Substitutions in a minibinder designed against 3-methylfumaryl-CoA hydratase

A tyrosine that offers both its backbone and its aromatic ring to a partner marks the binding site on 3-methylfumaryl-CoA hydratase from Alloalcanivorax marinus. It lies on a strand next to a helical surface of mixed nonpolar and acidic character.

The target sequence, which may be one domain of the protein, is: MPRLPVAVGDTLETRRFEADSVQLFLYNAAIWNPHRIHYDLPYTQQAEGHPQLLIDGPLQGDWLTQMVEEWLDGHGVLTAFAYSNRLAAYLGDVLTGAGQVTECDEQGATLSLTLNNQNDKTTTVATARVRFQARA

The starting design, a minibinder of 68 residues, is: RRFVVVRAILRVTKDDDGDTTYTIEFLNDPGATLDTRLALIAAFHLIAMLDDDGDVTVEVDILVPSEV

Computed backbone of the complex, before any changes:
């Protein structure tokens, strides 16, 4: 939780995210996502034309929800989350998550969030809605 | 055995530029329980399965076992 009242323009602490092949495998198993671009490198390179296995779109969304939950630090709940994957992210990429408060009042806030790759290109954009509450 | 119900609306929307937005909206308070994490995993699972040419909206009830 921010130490002062939350204000428009407040930023979240940035986070680095990097998946290895084990993390990617476990995530795909957890969400039952069998698409070959996440585990079959020859197929991904030859049939789809990508340089490497792809990081799941929903994994990138999930990483951003982790940032929001860390920022809330038990003083609120996520009530809505929307994301859009704008650029492919690949195994071995280092993705930096960033976020900013775009709307807030006494009851909650709206956050704008991004993941940017090591070349400063945005792979995912997202919006989160949170409701503040006393820490349980 | 009792269950806690987590309700959500999931949306897949496509814009004119071909970008897809995935939306999760919780309809009830999931609370400060482990159910929130399970609800997010279930929502991301269902979103990964939603693959359609047009806009899709689904409402889901996720029943999570509660402590006895």
């Amino acid at each position: 939780m921010p130490r002062l009242p939350v204000a428009v323009g407040d930023t979240l602490e940035t986070r680095r995210f990097e998946a290895d092949s084990v993390q990617l495998f476990l995530y795909n198993a957890a969400i039952w996502n069998p698409h070959r671009i996440h585990y079959d490198l020859p197929y991904t390179q030859q049939a789809e034309g990508h340089p490497q296995l792809l990081i799941d779109g929903p994994l990138q969304g999930d990483w951003l929800t982790q940032m929001v939950e860390e920022w809330l630090d038990g003083h609120g709940v996520l009530t809505a989350f929307a994301y859009s994957n704008r650029l492919a992210a690949y195994l071995g990429d280092v993705l930096t998550g960033a976020g900013q408060v775009t709307e807030c009042d006494e009851q909650g806030a709206t956050l704008s969030l991004t993941l940017n790759n090591q070349n400063d290109k945005t792979t995912t954009v997202a919006t989160a809605r949170v409701r503040f509450q006393a820490r349980a | 055995r009792r269950f806690v119900v987590v309700r959500a609306i999931l949306r897949v929307t496509k814009d004119d530029d071909g970008d897809t937005t995935y939306t999760i909206e919780f309809l009830n308070d999931p609370g400060a329980t482990l159910d929130t994490r399970l609800a997010l995993i279930a929502a991301f699972h269902l979103i990964a399965m939603l693959d359609d040419d047009g806009d899709v909206t689904v409402e889901v009830d996720i029943l999570v076992p509660s402590e006895v």

All structures and effects on binding described here are a prediction model's plausible estimates, and none has been measured.

At the start, the binder's second strand pairs with the target strand, with backbone hydrogen bonds joining binder Tyr22, Ile24 and Phe26 to target Tyr83, Phe81 and Thr79, respectively. The binder's first helix presents Arg37, Leu40, Phe44 and His45 to the adjoining surface. All substitutions are in the binder. Each design is built from and compared with the current lead, which is initially the starting design.

Changing tyrosine 22 to valine decreases predicted affinity. Valine keeps the backbone pairing and packing with target Tyr83, and binder Phe26 and Ala48 pick up contacts, so the contacts do not explain the decline.

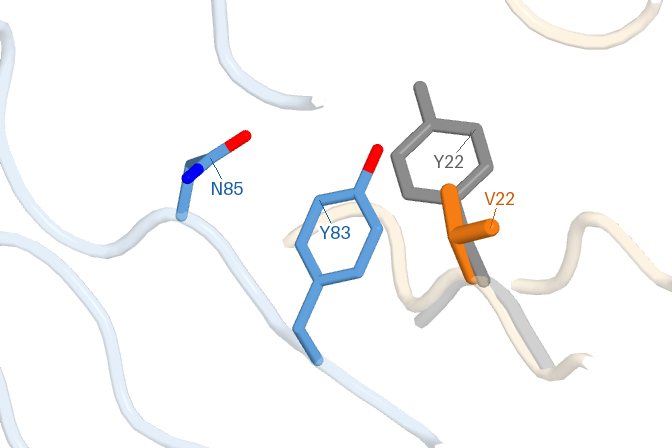
Tyrosine 22 to valine beside target Tyr83 and Asn85, with the old side chain in gray, the new one in orange and target residues in blue. The close-ups each come from a single predicted structure, whose polar contacts are dashed; only those that persist from model to model count as bonds in the text.

With threonine 20 changed to asparagine, predicted binding is about the same, and the lead is retained. Either residue bonds to target Ser84 through its backbone, which probably leaves some freedom for the side chain. New polar contacts from binder Asp15 to target Arg86 and binder Thr21 to target Ser84 bring no evident benefit.

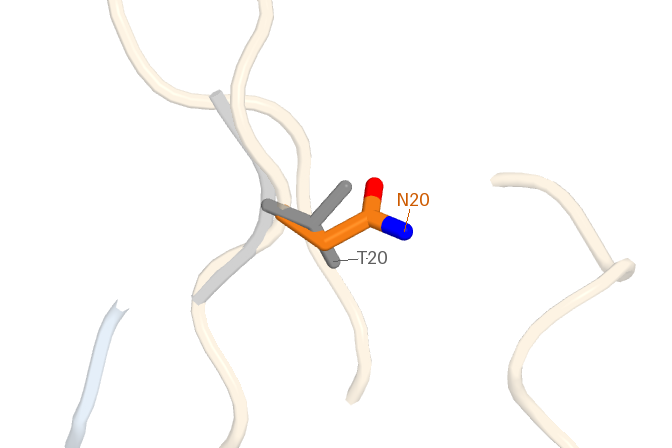
Threonine 20 to asparagine, with no target residue near enough to show.

A design combining tyrosine 22 to valine, glycine 31 to isoleucine and leucine 40 to tyrosine is far less likely to bind, by the model. Binder loop position 31 still only grazes target Val77, while position 40 loses its packing against target Leu78. Binder Phe44 and His45 also lose contacts. A tyrosine may be too bulky to seat the helix, adding to the cost already seen for valine.

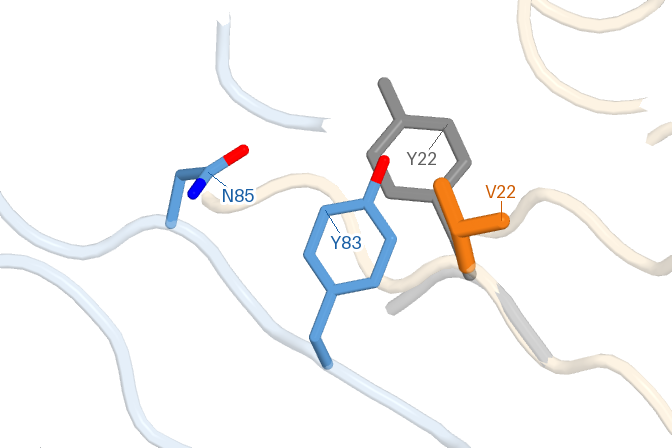
Tyrosine 22 to valine, shown with target Tyr83 and Asn85.

Predicted affinity decreases sharply when isoleucine 24 to glutamine is paired with glutamate 25 to aspartate. In the lead, Ile24 pairs with target Phe81 and Glu25 brushes target Thr79 and Ala80; the variant cannot be placed reliably. Both replacements generally suit strands less well, so the pairing strand may be destabilized.

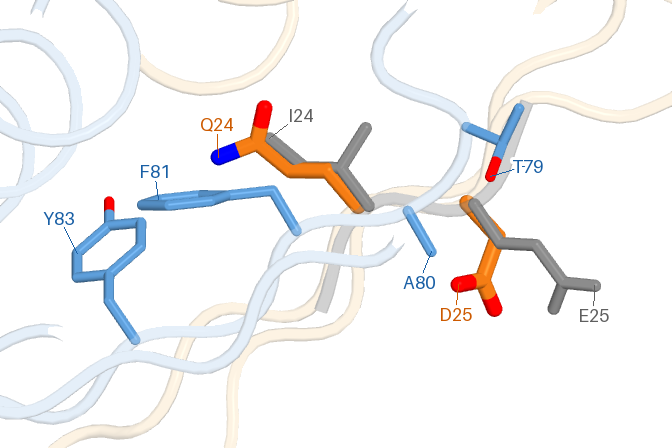
Isoleucine 24 to glutamine and glutamate 25 to aspartate, opposite target Thr79, Ala80, Phe81 and Tyr83.

Together, tyrosine 22 to glutamate, aspartate 29 to glutamate and phenylalanine 44 to isoleucine make predicted binding much weaker. The model finds no dependable arrangement of the complex. Removing both aromatic rings that lie against target Tyr83 is a possible cause, although the salt bridge from binder Asp29 to target Arg131 could also be affected.

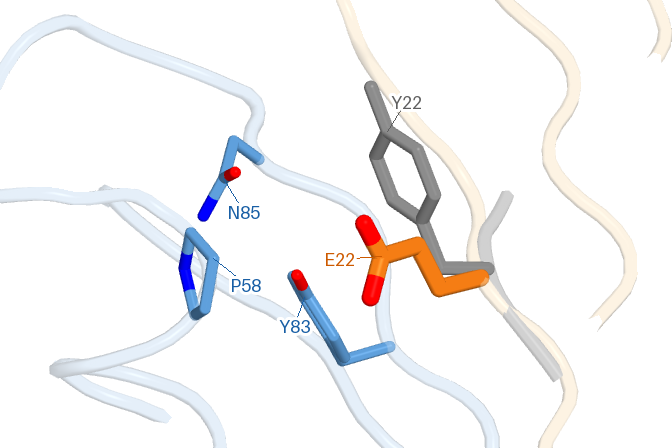
Tyrosine 22 to glutamate, near target Pro58, Tyr83 and Asn85.

Phenylalanine 44 to asparagine with alanine 48 to proline leaves predicted affinity roughly unchanged, and the pair is not adopted. Phe44 in the lead rests against target Pro58, Gly61, Asp62, Phe81 and Tyr83, whereas neither new residue holds a steady contact. Binder His45 also stops packing against target Ile31 and Trp32. These losses do not account for a neutral result, and because the binder shifts position, the design says little about what fits the original arrangement.

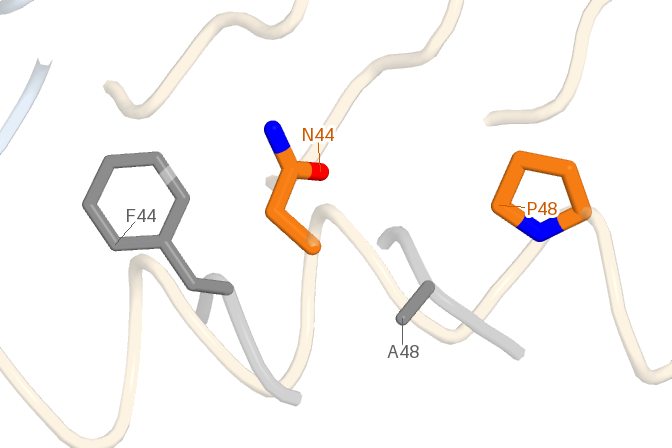
Phenylalanine 44 to asparagine and alanine 48 to proline, with the earlier binder superimposed on the new pose.

Substituting alanine 48 to glutamine increases predicted affinity, and this design becomes the current lead. Alanine scarcely reaches target Ile31, but glutamine packs against both Ile31 and Asn33. Its length probably lets the helix cover this partly polar patch.

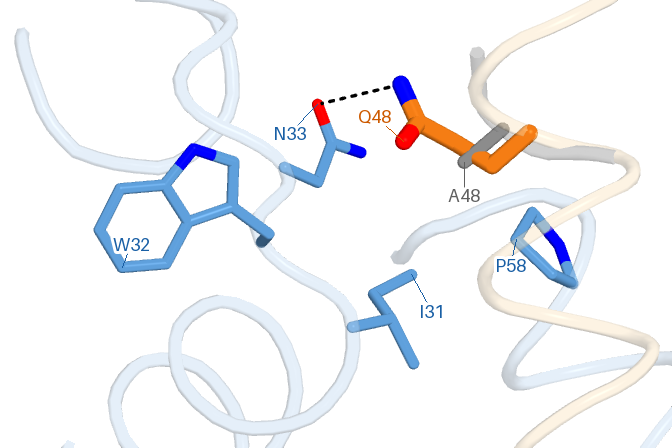
Alanine 48 to glutamine among target Ile31, Trp32, Asn33 and Pro58.

Aspartate 19 to isoleucine, isoleucine 41 to leucine and histidine 45 to arginine give stronger predicted binding, and all three are carried forward. Position 19 trades a salt bridge with target Arg86 for packing against it. Leu41 settles onto target Ala30 and Ile31, where isoleucine makes only a glancing contact with Ile31. Arg45 keeps the packing against target Ile31 and Trp32 but lacks histidine's hydrogen bond to the Ile31 backbone. A closer nonpolar fit at position 41 may contribute, though no substitution is isolated.

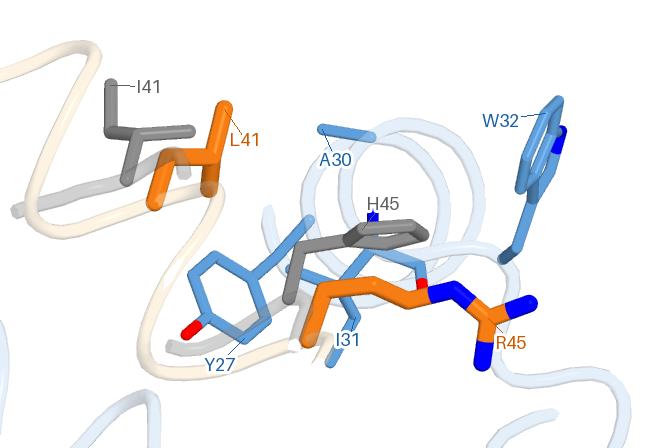
Histidine 45 to arginine and isoleucine 41 to leucine, facing target Tyr27, Ala30, Ile31 and Trp32.

With glutamate 25 to alanine, phenylalanine 26 to tryptophan and leucine 41 to methionine, predicted affinity decreases greatly. The strand contacts are essentially preserved. Met41, however, only skims the target around Ala30 and Ile31, and binder Gln48 loses the packing and hydrogen bond it now makes with target Asn33. Looser seating of the helix is a plausible reason, but any of the three changes could be responsible.

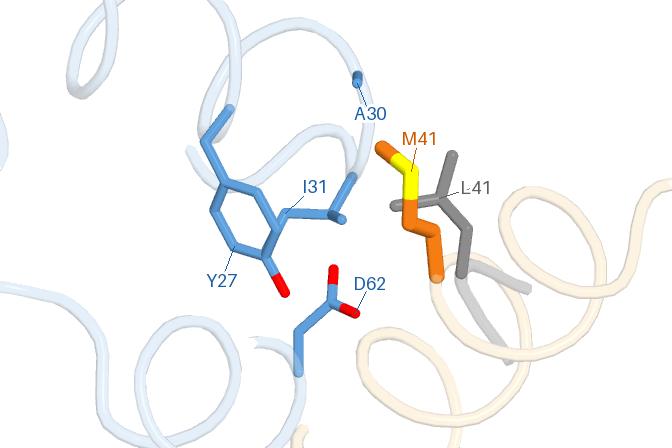
Leucine 41 to methionine, with target Tyr27, Ala30, Ile31 and Asp62.

The design carrying alanine 32 to proline is about as likely to bind as the lead, by the model, and is set aside. Neither residue at this binder loop position makes a lasting contact with the target.

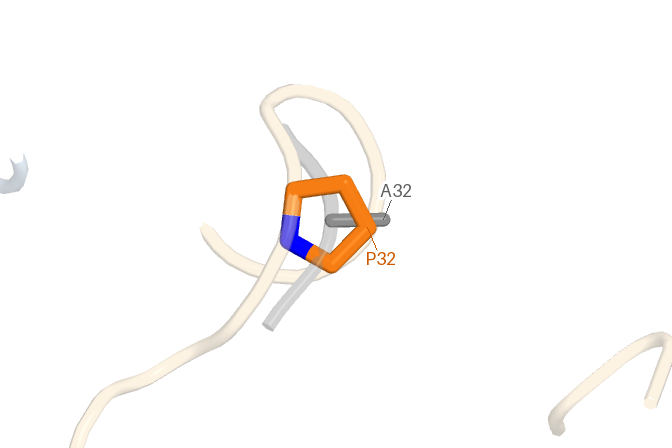
Alanine 32 to proline, with no target residue within drawing range.

Predicted binding is weaker after changing phenylalanine 44 to histidine. Histidine still packs against target Pro58 and Tyr83 and forms hydrogen bonds to Asp62 and Tyr83, but gives up packing against Gly61, Asp62 and Phe81. The hydrogen bond from binder Gln48 to target Asn33 also disappears. The new bonds apparently do not repay the reduced packing and the cost of taking a polar ring out of water.

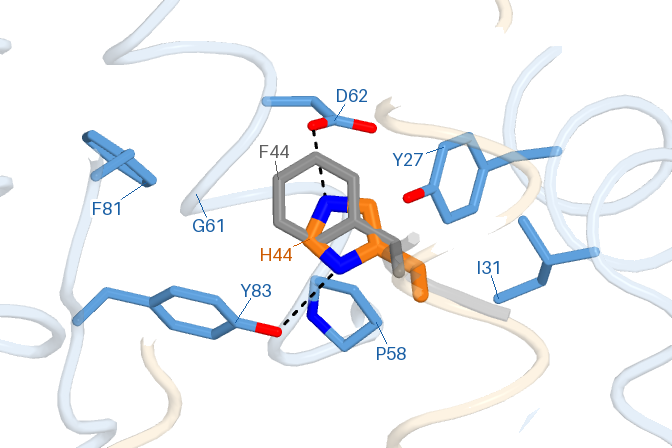
Phenylalanine 44 to histidine, surrounded by target residues including Pro58, Gly61, Asp62, Phe81 and Tyr83.

Leucine 40 to isoleucine decreases predicted affinity. Both isomers lie against target Thr65 and Leu78, yet neighboring binder Leu41 no longer packs against target Ala30. Branching nearer the backbone is less favorable in a helix and may subtly alter its fit.

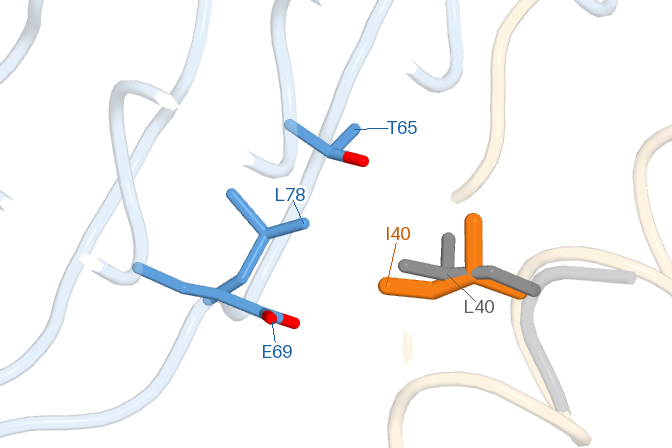
Leucine 40 to isoleucine, next to target Thr65, Glu69 and Leu78.

Changing glutamine 48 to leucine has little effect on predicted binding, so glutamine stays. Leucine cannot hydrogen bond to target Asn33 through its side chain but packs against Asn33 and Pro58, while binder Thr36 gains packing against target Glu69. The added packing may offset the missing bond.

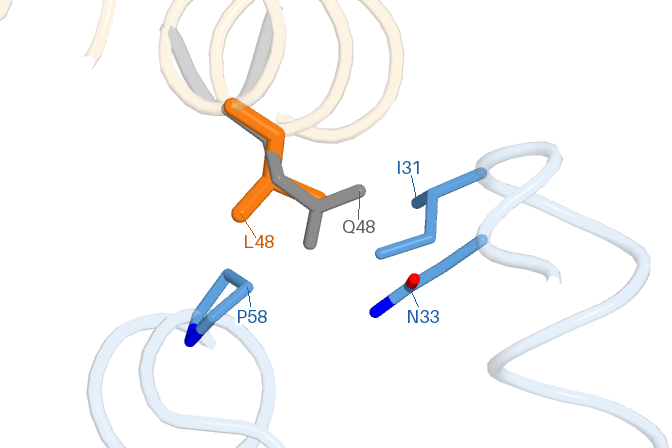
Glutamine 48 to leucine, alongside target Ile31, Asn33 and Pro58.

Predicted affinity holds about steady with arginine 45 to methionine, and the lead is unchanged. Both side chains lie against target Ile31 and Trp32, suggesting that a long packing surface matters more here than positive charge.

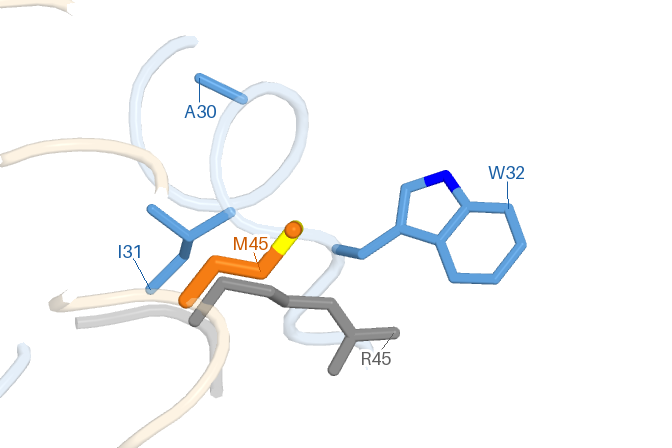
Arginine 45 to methionine, beside target Ala30, Ile31 and Trp32.

Aspartate 29 to proline with aspartate 35 to glutamate yields a design that is more likely to bind, by the model, and it becomes the current lead. The binder loop gives up its salt bridge with target Arg131, and Pro29 instead rests on target Val77 and Thr79. Position 35 has no steady contact before or after. Binder Thr36 gains packing against target Glu69, and binder Gln48 moves from target Asn33 to Pro58. Proline may stiffen the loop while covering nonpolar surface, and glutamate may stabilize the helix; their contributions cannot be separated.

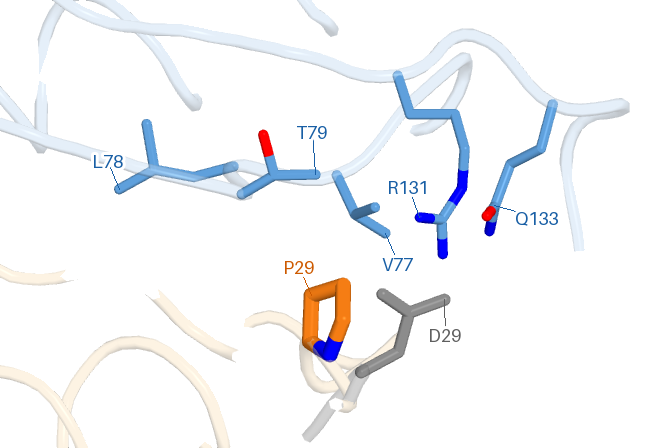
Aspartate 29 to proline, near target Val77, Leu78, Thr79, Arg131 and Gln133.

Predicted binding is far weaker with phenylalanine 26 to leucine, proline 29 to leucine and leucine 40 to asparagine. Positions 26 and 40 both lose their packing against target Leu78, and Leu29 exchanges target Val77 for Arg131. Binder Thr36, Arg37 and Leu41 lose contacts as well. The pattern suggests that a nonpolar cluster around target Leu78 helps hold the helix in place.

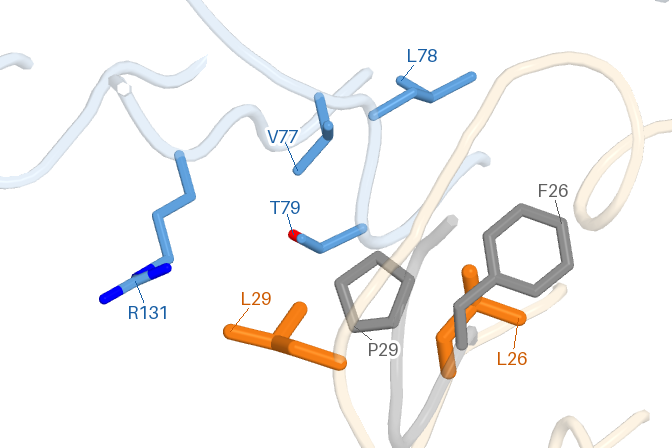
Proline 29 to leucine and phenylalanine 26 to leucine, with target Val77, Leu78, Thr79 and Arg131.

Valine 5 to threonine plus tyrosine 22 to asparagine leaves predicted affinity much as it is, and neither is kept. Position 5, on the binder's first strand, has no steady target contact. Asn22 preserves the pairing and packing with target Tyr83, so an aromatic ring seems unnecessary here in this background, despite the earlier result with valine.

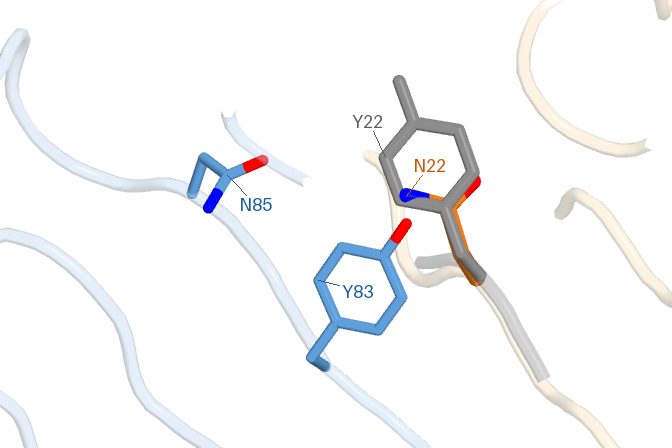
Tyrosine 22 to asparagine, opposite target Tyr83 and Asn85.

Combining threonine 23 to methionine, leucine 40 to isoleucine and phenylalanine 44 to tyrosine weakens predicted binding. Met23 keeps the contact with target Ala82, but Ile40 loses target Leu78, Tyr44 loses target Gly61 and Phe81, and Gln48 leaves target Pro58. The added hydroxyl may displace the ring, although isoleucine at position 40 is unfavorable alone and could explain the result.

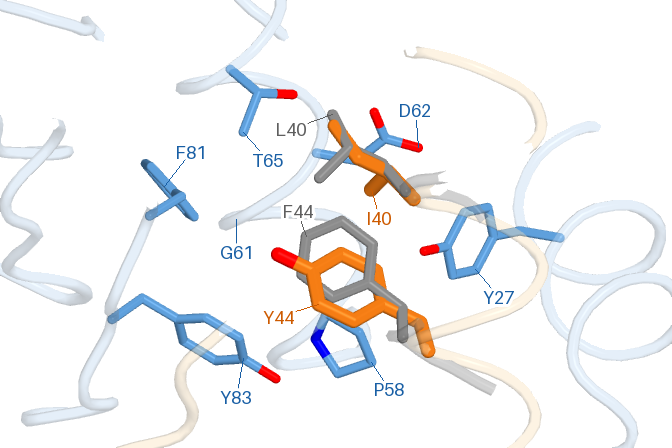
Phenylalanine 44 to tyrosine and leucine 40 to isoleucine, among target residues including Pro58, Gly61, Asp62, Thr65, Phe81 and Tyr83.

The best design overall is the lead carrying Ile19, Pro29, Glu35, Leu41, Arg45 and Gln48. Its predicted binding is much stronger than that of the starting design, and its interface is modelled with confidence.

Its sequence is: RRFVVVRAILRVTKDDDGITTYTIEFLNPPGATLETRLALLAAFRLIQMLDDDGDVTVEVDILVPSEV

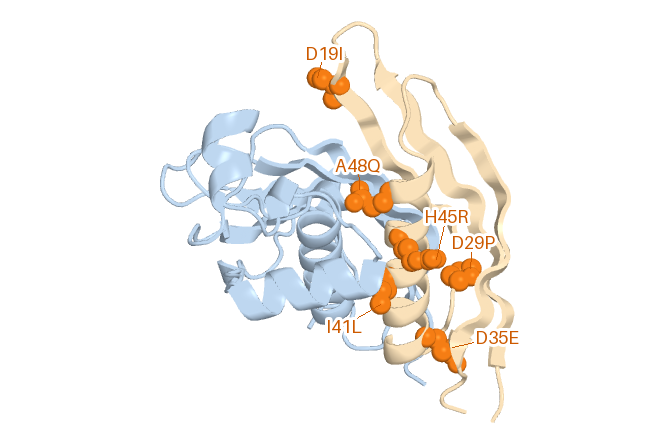
The whole final complex, with the target in pale blue, the binder in pale orange and side chains that differ from the start as orange spheres.

Against this target, the predictions favor a binder strand whose backbone pairs with target Tyr83, Phe81 and Thr79 through positions 22, 24 and 26, with a closely fitted helix alongside. In this arrangement they favor phenylalanine at binder position 44, between target Pro58, Phe81 and Tyr83, and leucine at position 40, which joins Phe26 against target Leu78. Binder Thr36 and Arg37 supply polar partners for target Glu69, and Arg37 also engages target Asp62 and Thr65, though neither position is varied. Leucine at 41 against target Ala30 and Ile31, and proline at 29 against target Val77 and Thr79, are favored as parts of combined changes. Positions 45 and 48 appear to need reach more than a particular polarity, accepting arginine or methionine and glutamine or leucine, respectively.

The predictions disfavor valine at binder position 22, isoleucine at 40 and histidine at 44. On the less direct evidence of combined substitutions, they also argue against tyrosine or asparagine at 40 and against poorer strand formers at 24 and 25.